# Changing a minibinder against a DUF995 domain-containing protein

The target was a DUF995 domain-containing protein from the Rhizobium/Agrobacterium group.

Target sequence: MNKAIILLALVFAGSPASAAEERAATKAEIEKIAVGKTVNGRMTYGKDGSYAYAGGGKGKYTISAGKICVKFTGGGSRCDRIVTDGKTYTLINQKGERYPYGR

Starting minibinder: MHLTEEQIQELVREELGKAAGESFLQVLRRFRRVIRRLRMSEASARRFLREALRHFSPLSDYEARQVINNVLREAQ

Predicted starting complex, target first:
Amino acid sequence: MNKAIILLALVFAGSPASAAEERAATKAEIEKIAVGKTVNGRMTYGKDGSYAYAGGGKGKYTISAGKICVKFTGGGSRCDRIVTDGKTYTLINQKGERYPYGR
Amino acid sequence: MHLTEEQIQELVREELGKAAGESFLQVLRRFRRVIRRLRMSEASARRFLREALRHFSPLSDYEARQVINNVLREAQ
Repeated sequence: MNKAIILLALVFAGSPASAAEERAATKAEIEKIAVGKTVNGRMTYGKDGSYAYAGGGKGKYTISAGKICVKFTGGGSRCDRIVTDGKTYTLINQKGERYPYGR
Repeated sequence: MHLTEEQIQELVREELGKAAGESFLQVLRRFRRVIRRLRMSEASARRFLREALRHFSPLSDYEARQVINNVLREAQ
């Protein structure tokens, strides 16, 4: 009963909701999610181009097709890819780690 | 108080479980209270916060340092 066969069946059962191909989100899609909003309860994107992480960390952001970047006030930056399957949005950081994006 | 890495991992797991459904700022306030209650050394508190913040996305090294510094300043 505890054999790998059961785990294989569970893997196949978990995929029916993802019919659409994953693609880069458009600039407009990212803007709708982010501009003037606080995403995931932590990342605030001001309409003036300001960025703040709750509890600390400030900078300025830019949005392009499939990407959102922050240049921090104290130096350094990060850029994250934003992808979608048409239903949900996912942030992929520079290490390739995936996080839900949006609320 | 000095905490071993194992104690930090266990504490993080315990506190995040209690914080289910809380906002991020409420979670940070909870961490501040734990640091005070246990009288953590600064070194242990930084390790605790770094490990706890790994569970929140996305978080660059710069952002993590700023959050940690602010929590510790307020825990004084």

All structures and binding effects described here were computed, and would need experiments to confirm them.

## Leucine 59 to isoleucine

Carrying leucine 59 to isoleucine, the binder was predicted to bind far better than the starting design. This loop position rested against the target's Tyr53 with either side chain, but the binder's nearby Phe56 gained backbone hydrogen bonds to target Arg42 and Tyr53. Isoleucine branches closer to the backbone than leucine, which may have steadied the loop in a shape suited to those bonds. This candidate became the current lead.

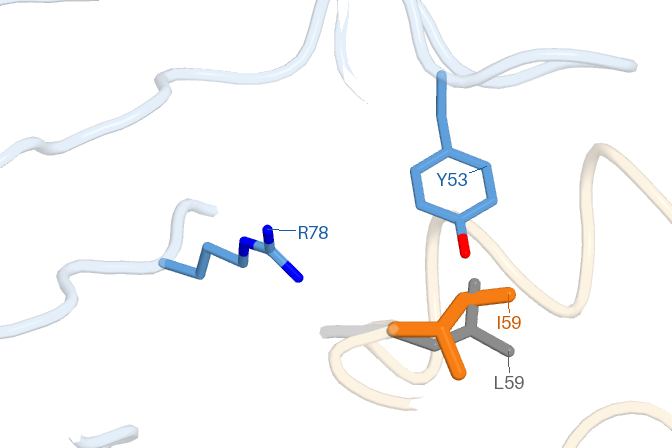
Leucine 59 to isoleucine, with the old side chain in gray, the new one in orange and target Tyr53 and Arg78 in blue. Dashes in these pictures mark polar contacts in a single prediction; some don't hold up in repeat predictions, and the text doesn't count them.

## Isoleucine 59 to arginine

With isoleucine 59 changed to arginine, predicted affinity fell sharply. Isoleucine had leaned on target Tyr53, whereas this candidate could not be placed reliably on the target. A long, positive side chain was probably a poor substitute for a compact hydrophobic one so near target Arg78. Ile59 stayed.

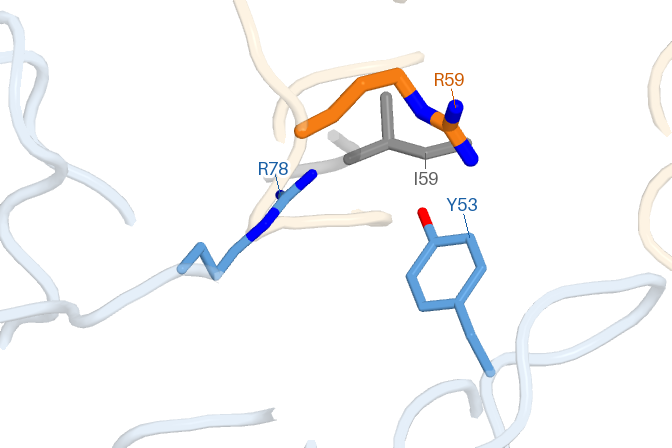
Isoleucine 59 to arginine, beside target Tyr53 and Arg78.

## Valine 67 to glutamine

The valine 67 to glutamine variant was predicted to bind far worse than the current lead. Val67, in the binder's fourth helix, had covered target Tyr53, Gly55 and Gly56, and no dependable binding arrangement emerged with glutamine. Its amide may have been costly to bury against that patch, and the change was dropped.

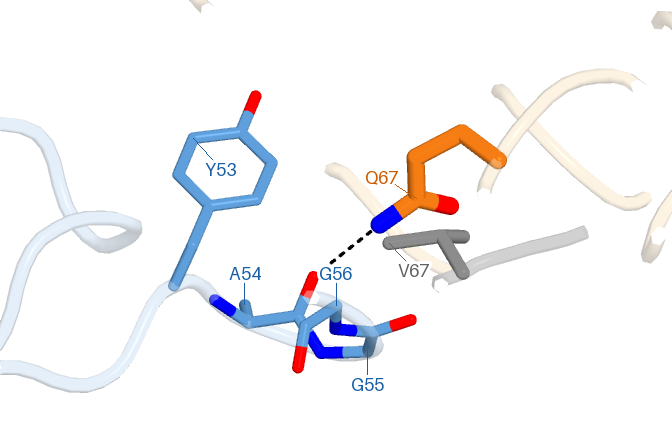
Valine 67 to glutamine, with target Tyr53, Ala54, Gly55 and Gly56.

## Valine 67 to isoleucine

Next came valine 67 to isoleucine, and this candidate was computed to bind more strongly than the current lead. Isoleucine met the same target residues, Tyr53, Gly55 and Gly56, while binder Phe56 stopped packing against target Arg42. Glycines have no side chain to fill the space above them, so the extra carbon plausibly gave a closer fit while keeping the contact nonpolar. Ile67 joined Ile59 in the lead.

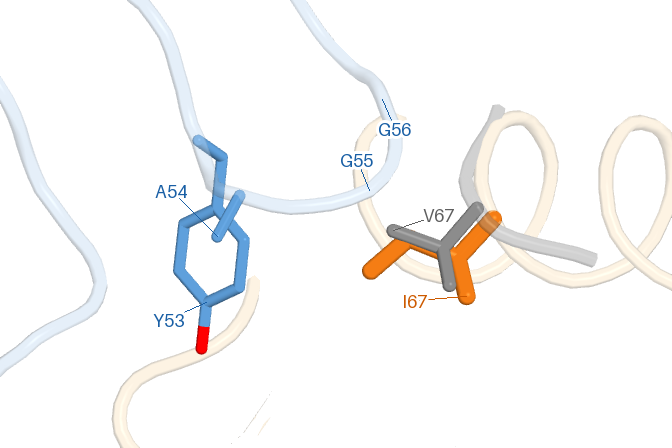
Valine 67 to isoleucine, alongside the target stretch from Tyr53 to Gly56.

## Phenylalanine 24 to aspartate and proline 58 to phenylalanine

Once phenylalanine 24 became aspartate and proline 58 became phenylalanine, modelled binding was much looser. Phe24, in the second helix, had lain against target Arg42, Tyr53 and Ala54. Pro58, in the loop, had nestled among target Met43, Leu91 and Tyr99, with a backbone hydrogen bond to Tyr53. The candidate gave no trustworthy complex and was discarded. Lost aromatic packing or a disrupted loop could each have been responsible.

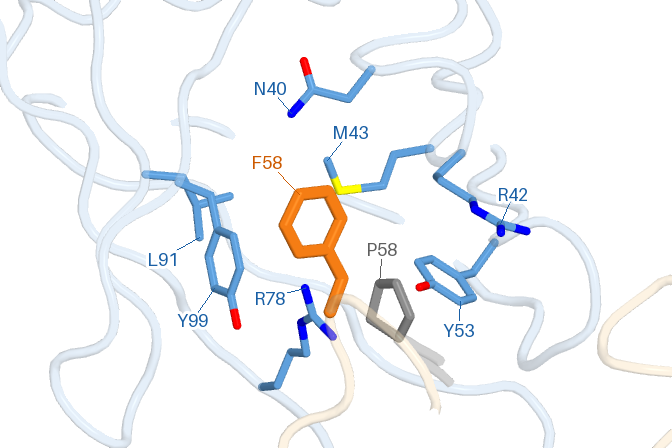
Proline 58 to phenylalanine, among target residues including Met43, Tyr53, Leu91 and Tyr99.

## Tyrosine 62 to tryptophan

Carrying tyrosine 62 to tryptophan, the binder was expected to bind far worse than the current lead. Tyr62, in the fourth helix, had touched target Phe72 and Gly74 and hydrogen-bonded to the Gly74 backbone. With tryptophan, the binder's placement became uncertain. The larger ring system, which lacks tyrosine's hydroxyl, may not have fitted there, and the lead kept Tyr62.

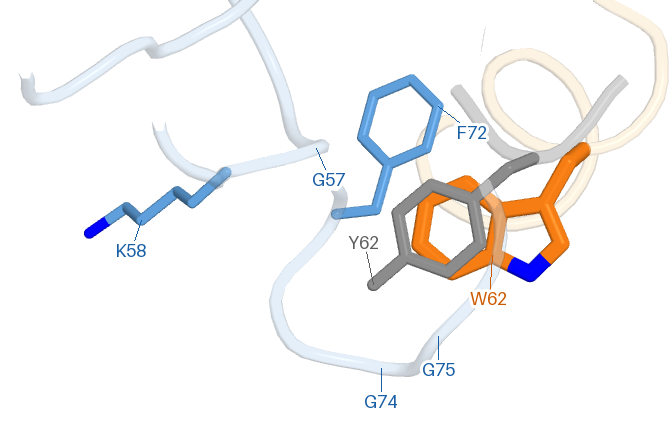
Tyrosine 62 to tryptophan, laid onto the earlier design's pose near target Phe72, Gly74 and Gly75.

## Tyrosine 62 to histidine

Under the change of tyrosine 62 to histidine, computed affinity moved downward. Histidine still met target Phe72 but lost the packing and hydrogen bond at Gly74, and binder Ile67 lost touch with target Gly56. The smaller ring apparently did only part of tyrosine's job, so it was not carried forward.

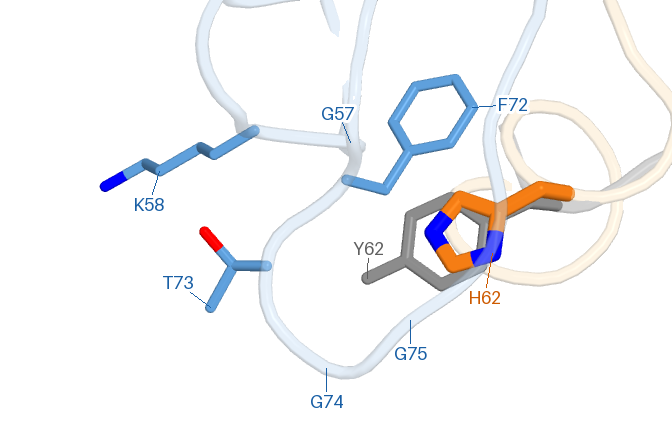
Tyrosine 62 to histidine, with the target stretch from Phe72 to Gly75.

## Histidine 2 to asparagine

The histidine 2 to asparagine variant was predicted to bind about as well as the current lead. Neither residue made lasting contact with the target from this loop at the start of the binder, which probably explained the tolerance. Binder Glu63 gained packing against target Arg78, without evident benefit. The lead retained His2.

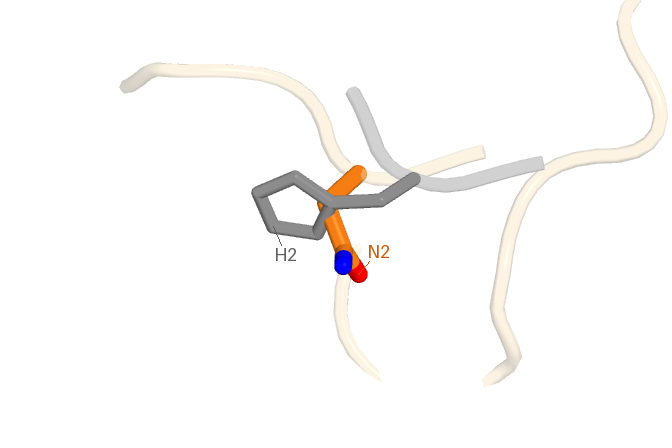
Histidine 2 to asparagine, with no target residue close enough to be drawn.

## Phenylalanine 24 to tryptophan and isoleucine 59 to leucine

The next candidate paired phenylalanine 24 to tryptophan with isoleucine 59 to leucine, and was modelled as binding far more weakly. Both positions kept their packing partners, and Trp24 added a hydrogen bond to the backbone of target Ala54. However, binder Leu25 came away from Ala54, and the loop lost its backbone hydrogen bonds from Ser57 to target Arg42 and from Pro58 to target Tyr53.

Restoring leucine undid an earlier large gain and might alone have explained the drop, leaving tryptophan's own effect unknown. Neither change was kept.

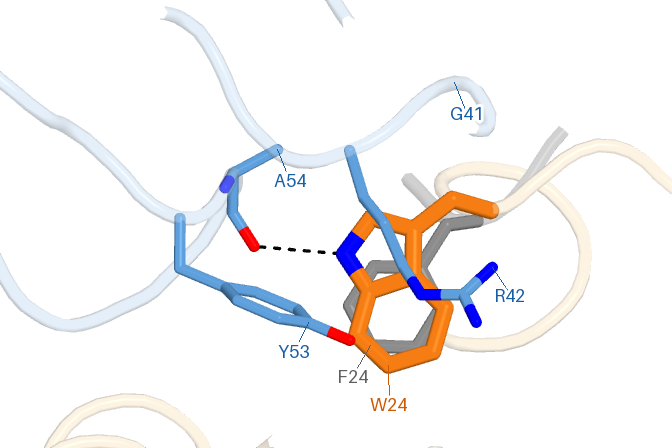
Phenylalanine 24 to tryptophan, near target Arg42, Tyr53 and Ala54.

## Isoleucine 59 to valine and serine 60 to aspartate

Once isoleucine 59 became valine and serine 60 became aspartate, the binder was predicted to hold the target much more loosely. Ile59 had sat against target Tyr53, while Ser60 had only grazed target Phe72 and Arg78. Although aspartate might have paired with that arginine, no reliable complex emerged. Valine may have been too short, or aspartate may have disturbed the loop. Both were set aside.

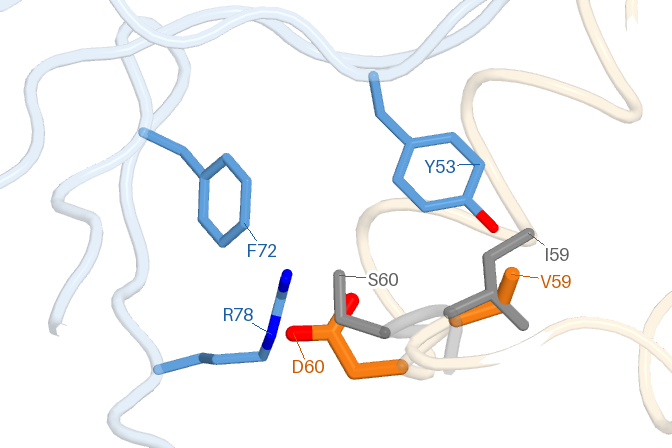
Isoleucine 59 to valine and serine 60 to aspartate, with target Tyr53, Phe72 and Arg78.

## Serine 57 to aspartate

Carrying serine 57 to aspartate, the binder was computed to bind worse than the current lead. The loop residue still touched target Tyr99, but its backbone hydrogen bond to target Arg42 disappeared and no salt bridge replaced it. Backbone geometry seemed to matter more here than an opposite charge near the arginine. The lead was unchanged.

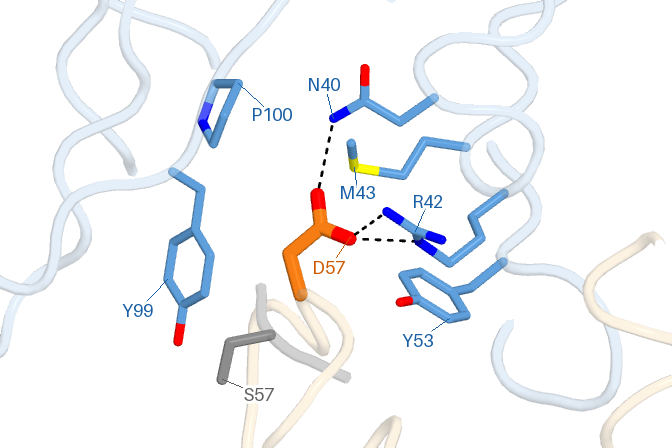
Serine 57 to aspartate, among target residues including Arg42, Tyr53 and Tyr99.

## Serine 57 to phenylalanine and glutamate 63 to tyrosine

With serine 57 changed to phenylalanine and glutamate 63 to tyrosine, expected affinity dropped steeply. Ser57 had bonded through its backbone to target Arg42. Glu63, in the fourth helix, had sat among target Tyr51, Tyr53 and Phe72, making a hydrogen bond to Tyr51 and a salt bridge to Arg78. The candidate found no convincing position on the target and was dropped. Losing that polar network was a plausible cause, as was crowding at position 57.

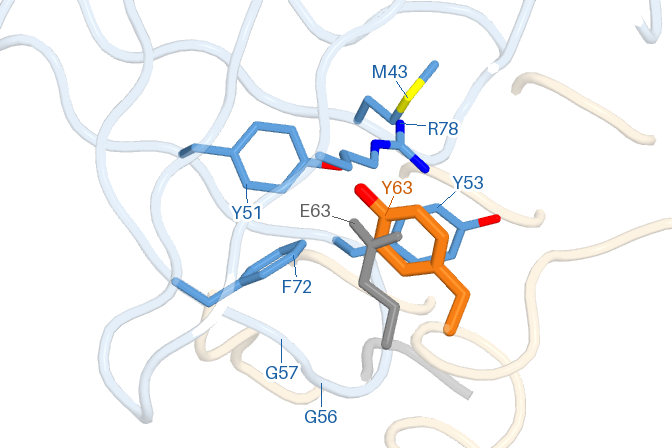
Glutamate 63 to tyrosine, laid onto the earlier design's pose near target Tyr51, Tyr53, Phe72 and Arg78.

## Asparagine 70 to serine

The asparagine 70 to serine variant bound the target worse in the prediction. Asn70, further along the fourth helix, had hydrogen-bonded to the backbone of target Gly55, which serine merely brushed. Serine can also donate a hydrogen bond, but it was probably too short to reach. Asn70 stayed.

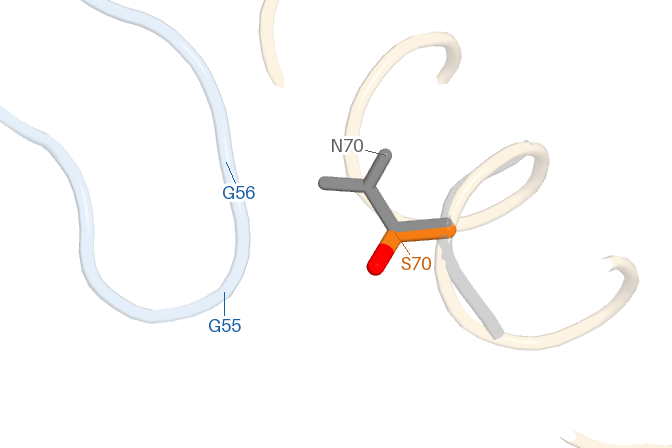
Asparagine 70 to serine, beside target Gly55 and Gly56.

## Arginine 32 to glutamate and serine 57 to glycine

Arginine 32 to glutamate and serine 57 to glycine were evaluated together, and the candidate was predicted to bind more strongly than the current lead. Position 32, in the second helix, had no persistent target contact before or after. The binder's new Gly57 kept the backbone hydrogen bond to target Arg42 but gave up contact with Tyr99, while binder Glu63 gained packing against target Arg78.

Glycine may have eased the loop's turn, or glutamate may have helped through the binder's overall charge, but neither was tested alone. Both entered the lead.

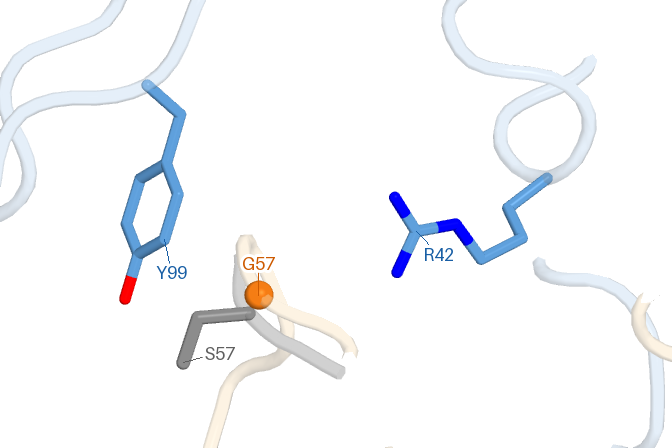
Serine 57 to glycine, with target Arg42 and Tyr99.

## Phenylalanine 56 to aspartate

Once phenylalanine 56 was changed to aspartate, modelled binding became far looser. In place of Phe56's backbone hydrogen bond to target Arg42, aspartate formed a salt bridge with it, and binder Pro58 gained a backbone hydrogen bond to target Arg78. Yet the backbone bonds from binder Gly57 to target Arg42 and from Pro58 to target Tyr53 vanished. The new charge pair seemingly came at the cost of the loop's alignment, and Phe56 was retained.

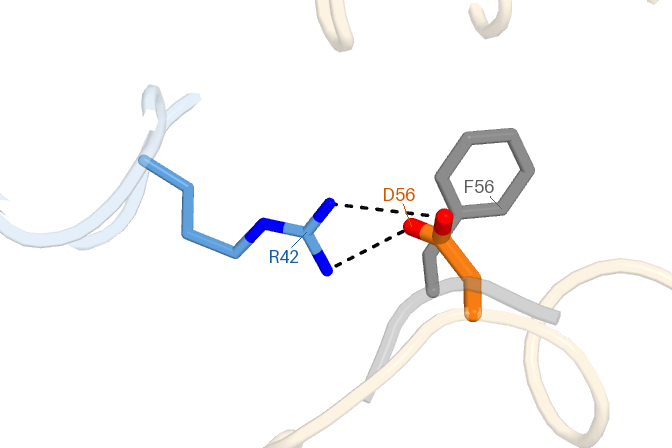
Phenylalanine 56 to aspartate, next to target Arg42.

## Aspartate 61 to tyrosine

Carrying aspartate 61 to tyrosine, the binder was predicted to bind far worse than the current lead. Asp61, in the fourth helix, had made only glancing contact with target Lys95, yet the candidate had no well-defined bound arrangement. So light a contact did not explain the loss, though aspartate may have stabilized the start of the helix or attracted the lysine. The change was not kept.

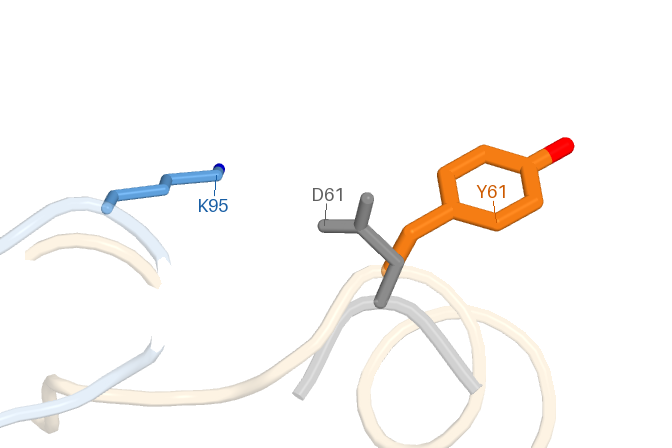
Aspartate 61 to tyrosine, laid onto the earlier design's pose near target Lys95.

## The final design and what this target wants

The best design overall combined arginine 32 to glutamate, serine 57 to glycine, leucine 59 to isoleucine and valine 67 to isoleucine. It was predicted to bind far better than the starting design, with a confidently modelled interface.

Final sequence: MHLTEEQIQELVREELGKAAGESFLQVLRRFERVIRRLRMSEASARRFLREALRHFGPISDYEARQIINNVLREAQ

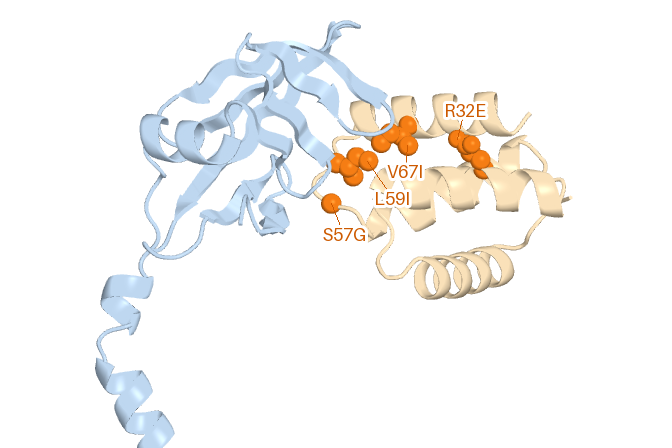
The whole final complex, with the target in pale blue, the binder in pale orange and the side chains that differ from the start as orange spheres.

The predictions favored a binder loop that offered backbone hydrogen bonds, from Phe56 and Gly57 to target Arg42 and from Pro58 to target Tyr53. Proline also covered the target's Met43, Leu91 and Tyr99, and isoleucine was the preferred residue at binder position 59, against Tyr53.

Along the fourth helix, they favored tyrosine at 62 against target Phe72, glutamate at 63 to engage target Tyr51 and Arg78, hydrophobic isoleucine at 67 over the target's glycine-rich patch, and asparagine at 70 to reach its backbone. Binder Gln66 lay on the same patch and Leu25 on target Ala54, though neither was varied, while Phe24 supplied aromatic packing from the second helix.

The predictions disfavored arginine at binder position 59, glutamine at 67, a shorter side chain at 70, a larger or smaller ring at 62, and tyrosine in place of Asp61. They also went against aspartate at 56 or 57, despite the target's nearby Arg42: keeping the loop's backbone bonds appeared to be worth more than adding an opposite charge.